Substitutions in a minibinder against a bacterial low molecular weight protein-tyrosine-phosphatase

The target is a bacterial low molecular weight protein-tyrosine-phosphatase.

Target sequence: MKIAFICLGNICRSPMAEFVMKDMTNKHIINSFATSAYHIGEDMHKGTKELLIKNNIKCDNFICRQISLEDVKYHDIIFALDDEILNTLQNRFQEHKNKIQSFCTYCNLGYKNVPDPWYSGNFEEVYMIIKHSCKNILKAIDEENINCN

Starting binder sequence: GGLEEMLWILRLFRRLLNYFKKLERYAEERGLTEEARAVRRGKRFIRREWRRAQRLYRRYGGNVSEKDKEELFDALREIKRIMVALEDRLWRQ

Here is the predicted structure of the unmutated complex.
Amino acid sequence: MKIAFICLGNICRSPMAEFVMKDMTNKHIINSFATSAYHIGEDMHKGTKELLIKNNIKCDNFICRQISLEDVKYHDIIFALDDEILNTLQNRFQEHKNKIQSFCTYCNLGYKNVPDPWYSGNFEEVYMIIKHSCKNILKAIDEENINCN
Amino acid sequence: GGLEEMLWILRLFRRLLNYFKKLERYAEERGLTEEARAVRRGKRFIRREWRRAQRLYRRYGGNVSEKDKEELFDALREIKRIMVALEDRLWRQ
């Protein structure tokens, strides 16, 4: 499958989800994007990179990108990391709503949204949520229990 | 420490203001008058909060209270929410 993770800036949460899932499997195409153009061309946040390195997860050569219509068409399923991102994507890409869903559907940890560590600095909390959710997403894909069109 | 955190916050306000200037130019070049006005309102909000951050930094340096820092982070969150809404309006044109 072709899977995309989306957050506002594509420097903290969504790159973490991309590389965490890439470390779990080689069976899928996995990408991440921003809703905003603000960070285009930047590397991931230092806090995200340091956490991935600490956990022995390869994360070289990342560059922030903003999601385009072409990216939406390319991917089979698109995960929004919070409700504001979900609403933005659904408004921007109305004809593709059926492949856009909440990342936290698979969290099973009581989180409604993946917290943004850009403000709090708590990258460990975000990592726990993302790692758990990625495992559940891959299980749902393997069991054909994931809704995608 | 605390000094480095405040310098980072001041840099964020500056970077966001510069980006809103880019959004304003984008809107003006395309004749998007209402969108340009919305961007200018966002710039005024950024400038007000940036001035507050500068005053806190000048007075307290790295010893700005946690409450005041949290208010600055709340402002940065609101600015980023405004930014995404403006981008959506501009690129839906």
């Amino acid at each position: 499958m072709k899977i995309a993770f989306i957050c506002l800036g594509n420097i903290c949460r969504s790159p973490m989800a991309e590389f965490v899932m890439k470390d779990m499997t080689n069976k899928h195409i996995i990408n991440s994007f921003a809703t905003s153009a603000y960070h285009i061309g930047e590397d991931m946040h230092k806090g995200t990179k340091e956490l991935l390195i600490k956990n022995n997860i390869k994360c070289d050569n990342f560059i922030c990108r903003q999601i385009s219509l072409e990216d939406v068409k390319y991917h089979d399923i698109i995960f929004a990391l919070d409700d504001e991102i979900l609403n933005t994507l659904q408004n921007r890409f109305q004809e593709h709503k059926n492949k856009i869903q909440s990342f936290c559907t698979y969290c099973n940890l009581g989180y409604k949204n993946v917290p943004d560590p850009w403000y709090s600095g708590n990258f460990e909390e975000v990592y726990m949520i993302i790692k758990h959710s990625c495992k559940n997403i891959l299980k749902a894909i393997d069991e054909e229990n994931i809704n995608c069109n | 420490g605390g000094l480095e955190e405040m310098l980072w916050i001041l840099r964020l306000f500056r970077r966001l203001l510069n980006y809103f200037k880019k959004l304003e130019r984008y809107a003006e070049e395309r004749g998007l008058t209402e969108e340009a006005r919305a961007v200018r309102r966002g710039k005024r909000f950024i400038r007000r909060e940036w001035r507050r951050a500068q005053r806190l930094y000048r007075r307290y340096g790295g010893n700005v209270s946690e409450k005041d820092k949290e208010e600055l982070f709340d402002a940065l969150r609101e600015i980023k929410r405004i930014m995404v809404a403006l981008e959506d309006r501009l690129w839906r044109q």

All structures and binding effects described here are computed, not measured.

The first mutant carries Ala38→Leu in helix 2. Its template, the starting binder, has no reliably modelled position on the target, so Ala38 has no assignable contacts. Predicted affinity is essentially unchanged. Placement stays uncertain with the larger side chain, and the substitution is not kept.

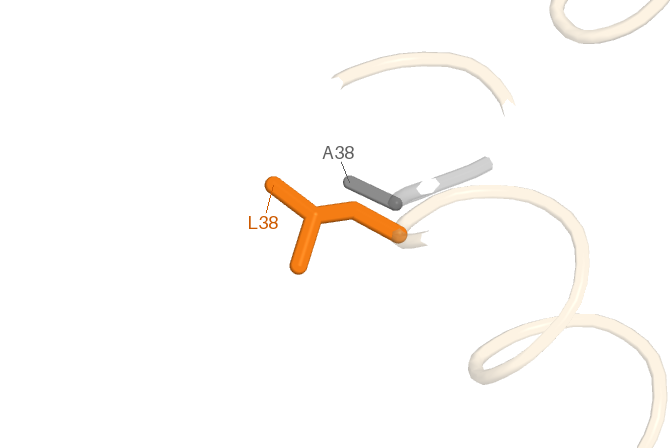
Binder Ala38→Leu, with the old side chain gray and the new one orange; target residues, blue in close-ups, are too distant to be drawn here. Throughout, dashed lines are the polar contacts of just the one model drawn; a bond that most other predictions lack is treated as absent in the text.

Glu87→Pro/Asp88→Leu replaces two acidic residues in helix 3, neither with a defined partner. The mutant scores below the template in the prediction and also lacks a reliable pose. Proline may disturb the helix, but its effect cannot be separated from that of the leucine.

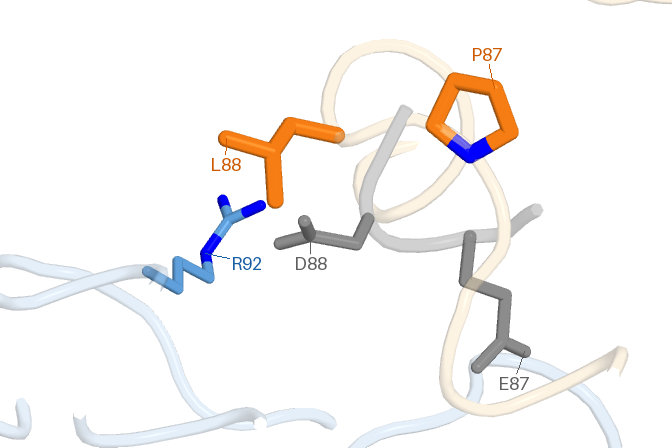
Glu87→Pro/Asp88→Leu with target Arg92, the old binder superposed on the new pose.

Arg15→Lys/Asp88→Glu makes charge-preserving exchanges in helices 1 and 3, again at positions with undefined contacts. The calculation rates the pair about level with the template. No dependable binding mode emerges, so the result says little about either position's needs at an interface.

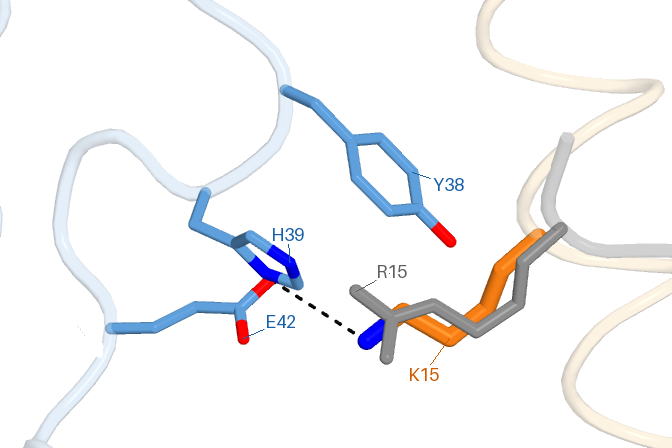
Arg15→Lys with target Tyr38, His39 and Glu42.

Lys80→Trp puts a bulky aromatic group in helix 3, replacing a flexible cation with no assigned partner. Predicted affinity decreases. The complex remains too uncertain for contacts to explain the loss.

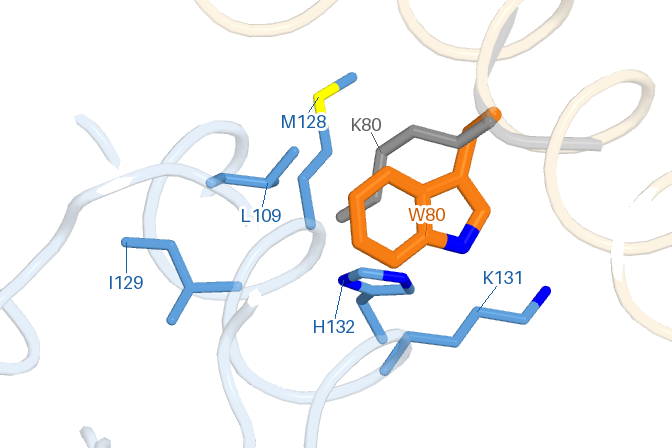
Lys80→Trp with target Leu109, Met128, Ile129, Lys131 and His132, the old binder superposed on the new pose.

Arg92→Phe alters the loop at the binder's C-terminal end, where the arginine has no established contacts. Predicted affinity increases sharply, and the mutant becomes the template. The binder now adopts a defined pose, with Phe92 against target Arg92 and Phe93. An aromatic ring suits both neighbors, and removing a positive charge near the target arginine may also relieve repulsion.

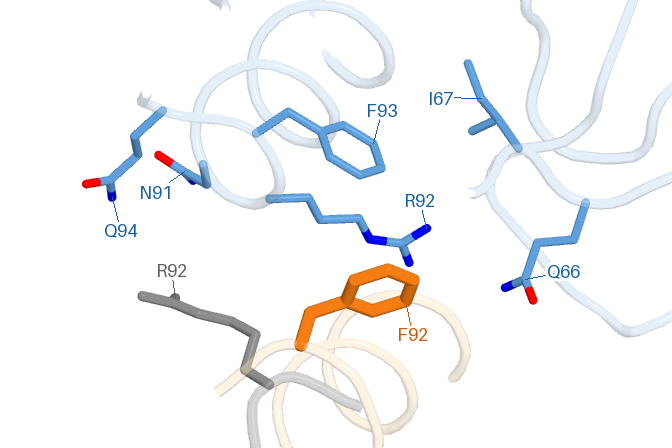
Binder Arg92→Phe with target Gln66, Ile67, Arg92 and Phe93.

Phe73→Leu/Lys80→His/Val84→Leu changes helix 3. In the template, Phe73 rests on target Tyr119, Lys80 on target Leu8 and Trp118, and Val84 on target Leu8 and Thr88. The combination is disfavored by the calculation. Leu73 only grazes Tyr119, while His80 keeps the lysine's partners and adds packing and a hydrogen bond to that tyrosine. Leu84 trades Thr88 for target Thr35 and Ser36. Reduced aromatic packing or extra bulk at position 84 could account for the decline.

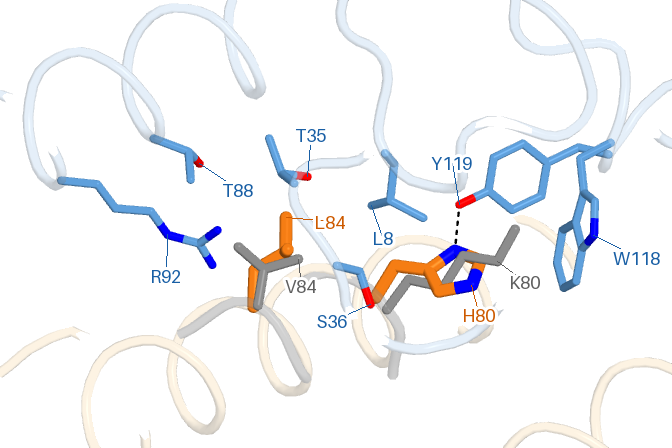
Val84→Leu and Lys80→His with target Leu8, Thr35, Ser36, Thr88, Trp118 and Tyr119.

In Trp8→Lys/Leu76→Ile, the outgoing helix 1 tryptophan lies against target Trp118 and Tyr119, whereas the helix 3 leucine makes no persistent contact. This mutant comes out far ahead in the prediction, and both substitutions are carried forward. Lys8 lies along Trp118 and hydrogen-bonds to its backbone, and Ile76 meets both rings. Binder Leu12 gains contact with target Tyr38, and binder Phe73 reaches Trp118 as Lys80 leaves it. The slimmer lysine may let both helices settle around these aromatics, although neither substitution is tested alone.

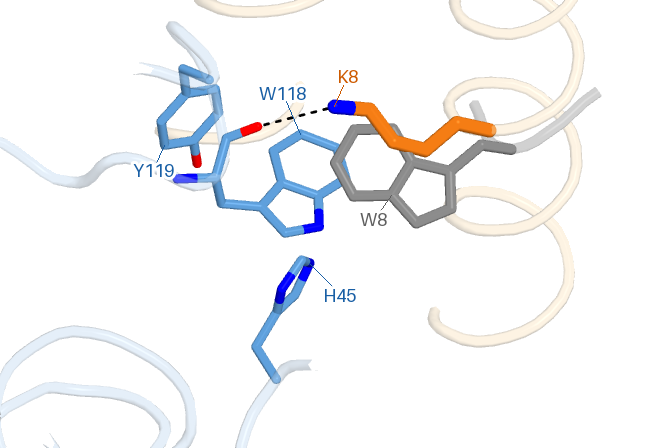
Trp8→Lys with target His45, Trp118 and Tyr119.

Lys80→His/Asp88→Glu replaces a lysine touching target Leu8 and an aspartate salt-bridged to target Arg92. The pair is predicted to destabilize the complex severely. Glu88 keeps the bridge, but His80 leaves Leu8 for target Trp118 and a hydrogen bond to target Tyr119. Binder Leu12, Ile76 and Phe92 lose their respective contacts with target Tyr38, Tyr119 and Phe93, suggesting a widespread loosening that the new bond cannot offset.

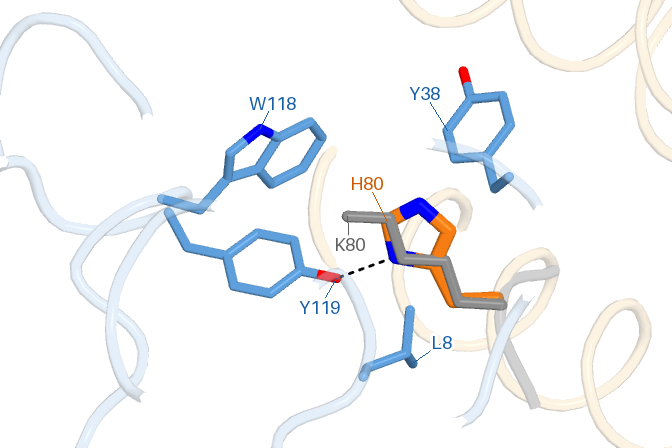
Lys80→His with target Leu8, Tyr38, Trp118 and Tyr119.

Val84→Leu alone enlarges a helix 3 residue that sits against target Leu8. Predicted affinity decreases. Leu84 retains that contact and also reaches target Thr35 and Ser36. More contact therefore need not mean a better fit, and the longer side chain probably crowds a space suited to valine.

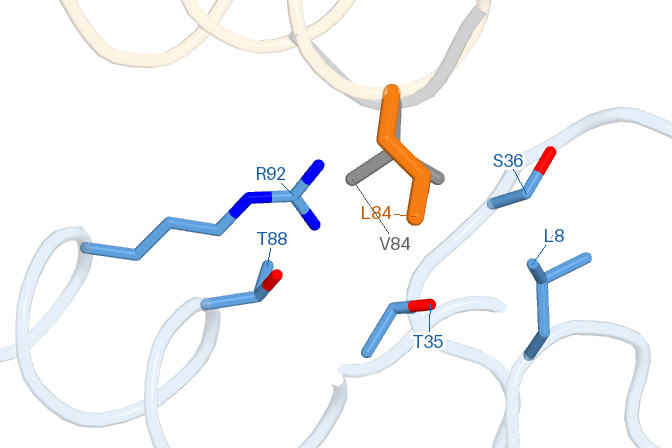
Val84→Leu with target Leu8, Thr35, Ser36, Thr88 and Arg92.

Leu12→Glu/Lys80→His/Trp91→Phe spans helices 1 and 3. Beforehand, Leu12 touches target Tyr38 and Trp118, Lys80 touches target Leu8, and Trp91 touches target Ala37. The mutant is favored by the calculation and becomes the template. Glu12 preserves the leucine's packing and adds a hydrogen bond to Tyr38. His80 bonds to target Tyr119 while staying on Leu8, and binder Arg15 gains a hydrogen bond to target His39. Phe91 only brushes target Ala37 and Gln66. Adding polar bonds while keeping most packing plausibly explains the gain, but no single substitution can be credited.

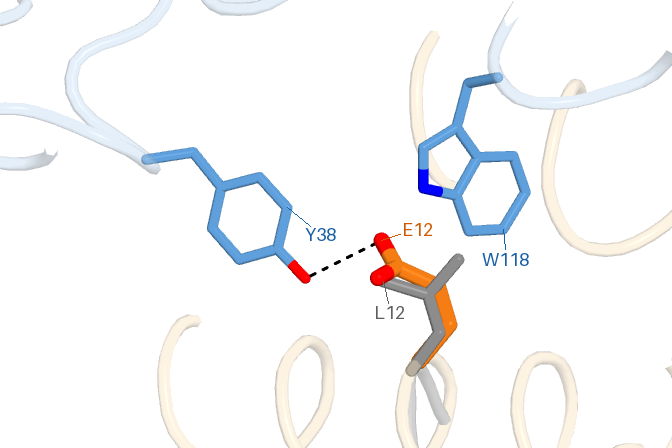
Leu12→Glu with target Tyr38 and Trp118.

Arg15→Ala/Glu87→Tyr/Asp88→Glu alters three charged residues. Arg15 lies on target Tyr38, hydrogen-bonds to target His39 and pairs with target Glu42. Glu87 bonds to target Ser36 and the backbone of Ala37, and Asp88 bridges to target Arg92. The mutant falls far behind in the prediction. Ala15 scarcely reaches Tyr38, Tyr87 instead lies against Ala37 and bonds to target Gln66, and Glu88 keeps the bridge. The binder shifts, separating its Tyr19 from Ala37 and its Phe92 from target Gln66 and Phe93. Loss of the polar anchors at positions 15 and 87 is a likely cause.

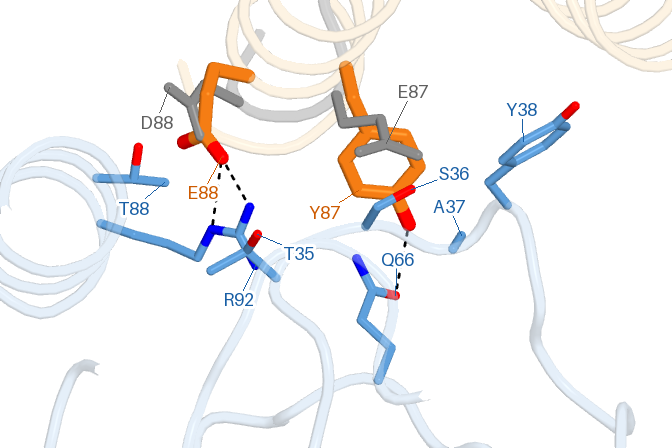
Glu87→Tyr/Asp88→Glu with target Ser36, Ala37, Gln66 and Arg92.

Glu12→Tyr/Phe91→Thr exchanges the glutamate bonded to target Tyr38 and the phenylalanine lightly touching target Ala37 and Gln66. Predicted affinity decreases steeply. Tyr12 still meets target Tyr38 and Trp118 but lacks the hydrogen bond, and Thr91 has no lasting contact. Binder Phe92 gains Ala37, yet binder Tyr19 loses it, Arg15 loses its bond to target His39, and Val84 leaves target Leu8. Either the larger ring at position 12 or the smaller residue at 91 could unsettle these neighbors.

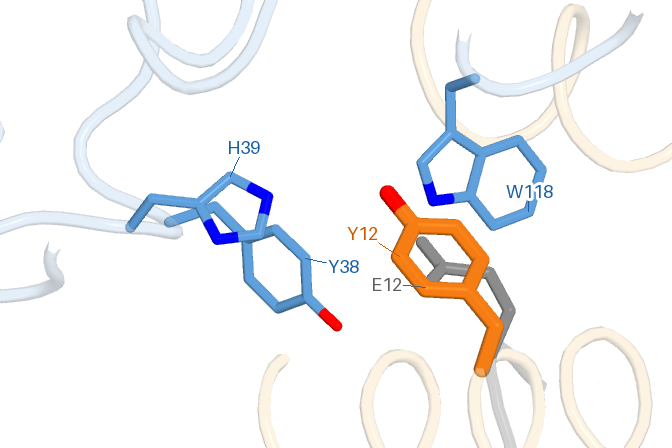
Glu12→Tyr with target Tyr38, His39 and Trp118.

Glu87→Leu places a hydrocarbon side chain where the template hydrogen-bonds to target Ser36 and the Ala37 backbone. In the calculation, this mutant scores far below the template. It can no longer be placed reliably on the target, which suggests that these bonds, unavailable to a leucine side chain, help position the binder.

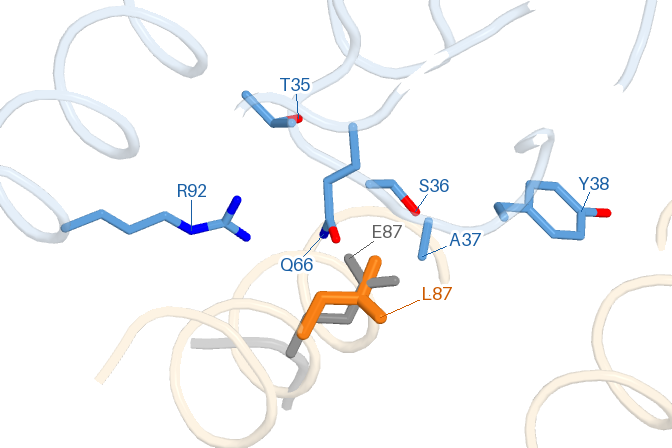
Glu87→Leu superposed on the template's pose, with target Thr35, Ser36, Ala37 and Gln66.

Glu87→Thr offers the same target loop a short, polar side chain in place of the carboxylate. It is strongly disfavored by the calculation. Thr87 makes only glancing contact with target Thr35, Gln66 and Arg92, and binder His80 loses target Leu8. Polarity alone appears insufficient, presumably because threonine lacks the reach and charge of glutamate.

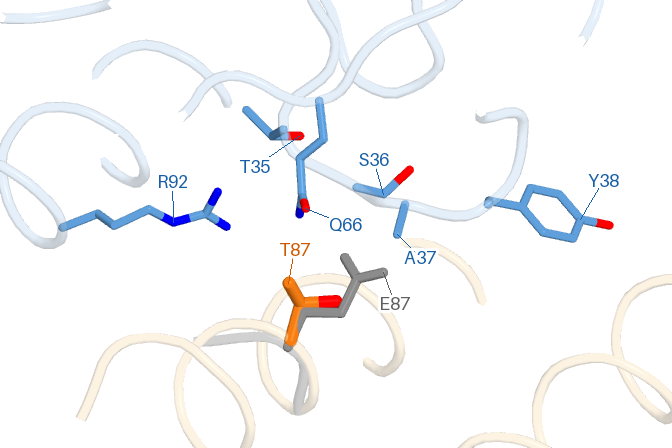
Glu87→Thr with target Thr35, Ser36, Ala37, Gln66 and Arg92.

Lys8→Arg/Leu16→Val/Glu87→Asp makes three conservative exchanges. Lys8 bonds to the backbone of target Trp118, Leu16 in helix 1 rests on target Tyr38, and Glu87 engages target Ser36 and Ala37. The mutant comes out behind in the prediction. Arg8 and Asp87 reproduce the earlier contacts, and Val16 stays on Tyr38 and adds a hydrogen bond through its own backbone. Binder His80 loses target Leu8, but the contacts otherwise leave the decline unexplained.

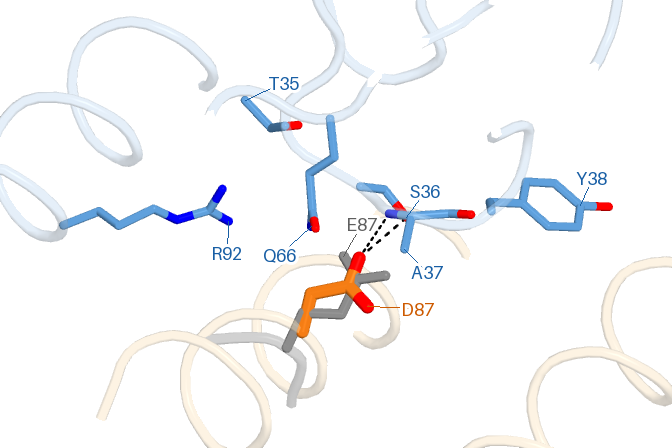
Glu87→Asp with target Thr35, Ser36, Ala37 and Tyr38.

The best design in the series carries Trp8→Lys/Leu12→Glu/Leu76→Ile/Lys80→His/Trp91→Phe/Arg92→Phe. Its interface is confidently modelled, and its predicted affinity is far above that of the starting binder.

Final binder sequence: GGLEEMLKILREFRRLLNYFKKLERYAEERGLTEEARAVRRGKRFIRREWRRAQRLYRRYGGNVSEKDKEELFDAIREIHRIMVALEDRLFFQ

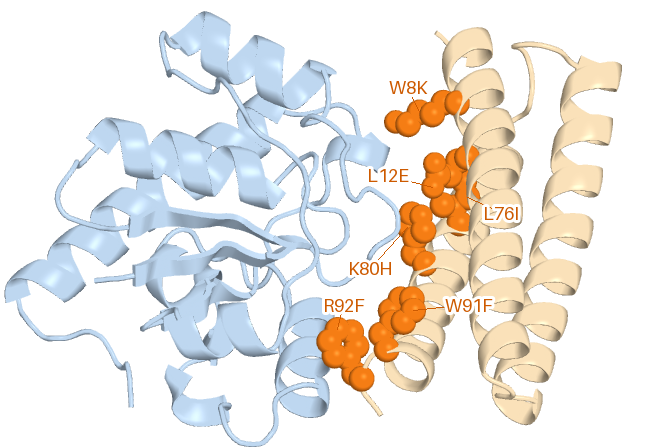
The final complex, with the target pale blue, the binder pale orange and side chains that differ from the start as orange spheres.

The predictions favor a binder that covers target Tyr38, Trp118 and Tyr119 with both packing and hydrogen bonds. On helix 1, Lys8 and Glu12 supply long side chains with polar tips, Leu16 and Tyr19 cover Tyr38, and Arg15 reaches target His39 and Glu42. On helix 3, Phe73, Ile76, Arg77 and Met83 lie against the same group of rings. His80 fits best where it bonds to Tyr119 while touching target Leu8, although its value depends on the accompanying substitutions.

Further along, the calculation favors a compact valine at binder position 84, a carboxylate at 87 for target Ser36 and Ala37, and an aromatic ring at 92 against target Gln66, Arg92 and Phe93. Binder Arg81 and Asp88 add salt bridges to target Glu84 and Arg92, respectively. The clearest choices to avoid are leucine at 84 and leucine or threonine at 87, each disfavored on its own. Shortening Arg15 or Phe73, lengthening Asp88 and placing tyrosine at 12 or 87 also look unfavorable, but that evidence comes only from combined substitutions.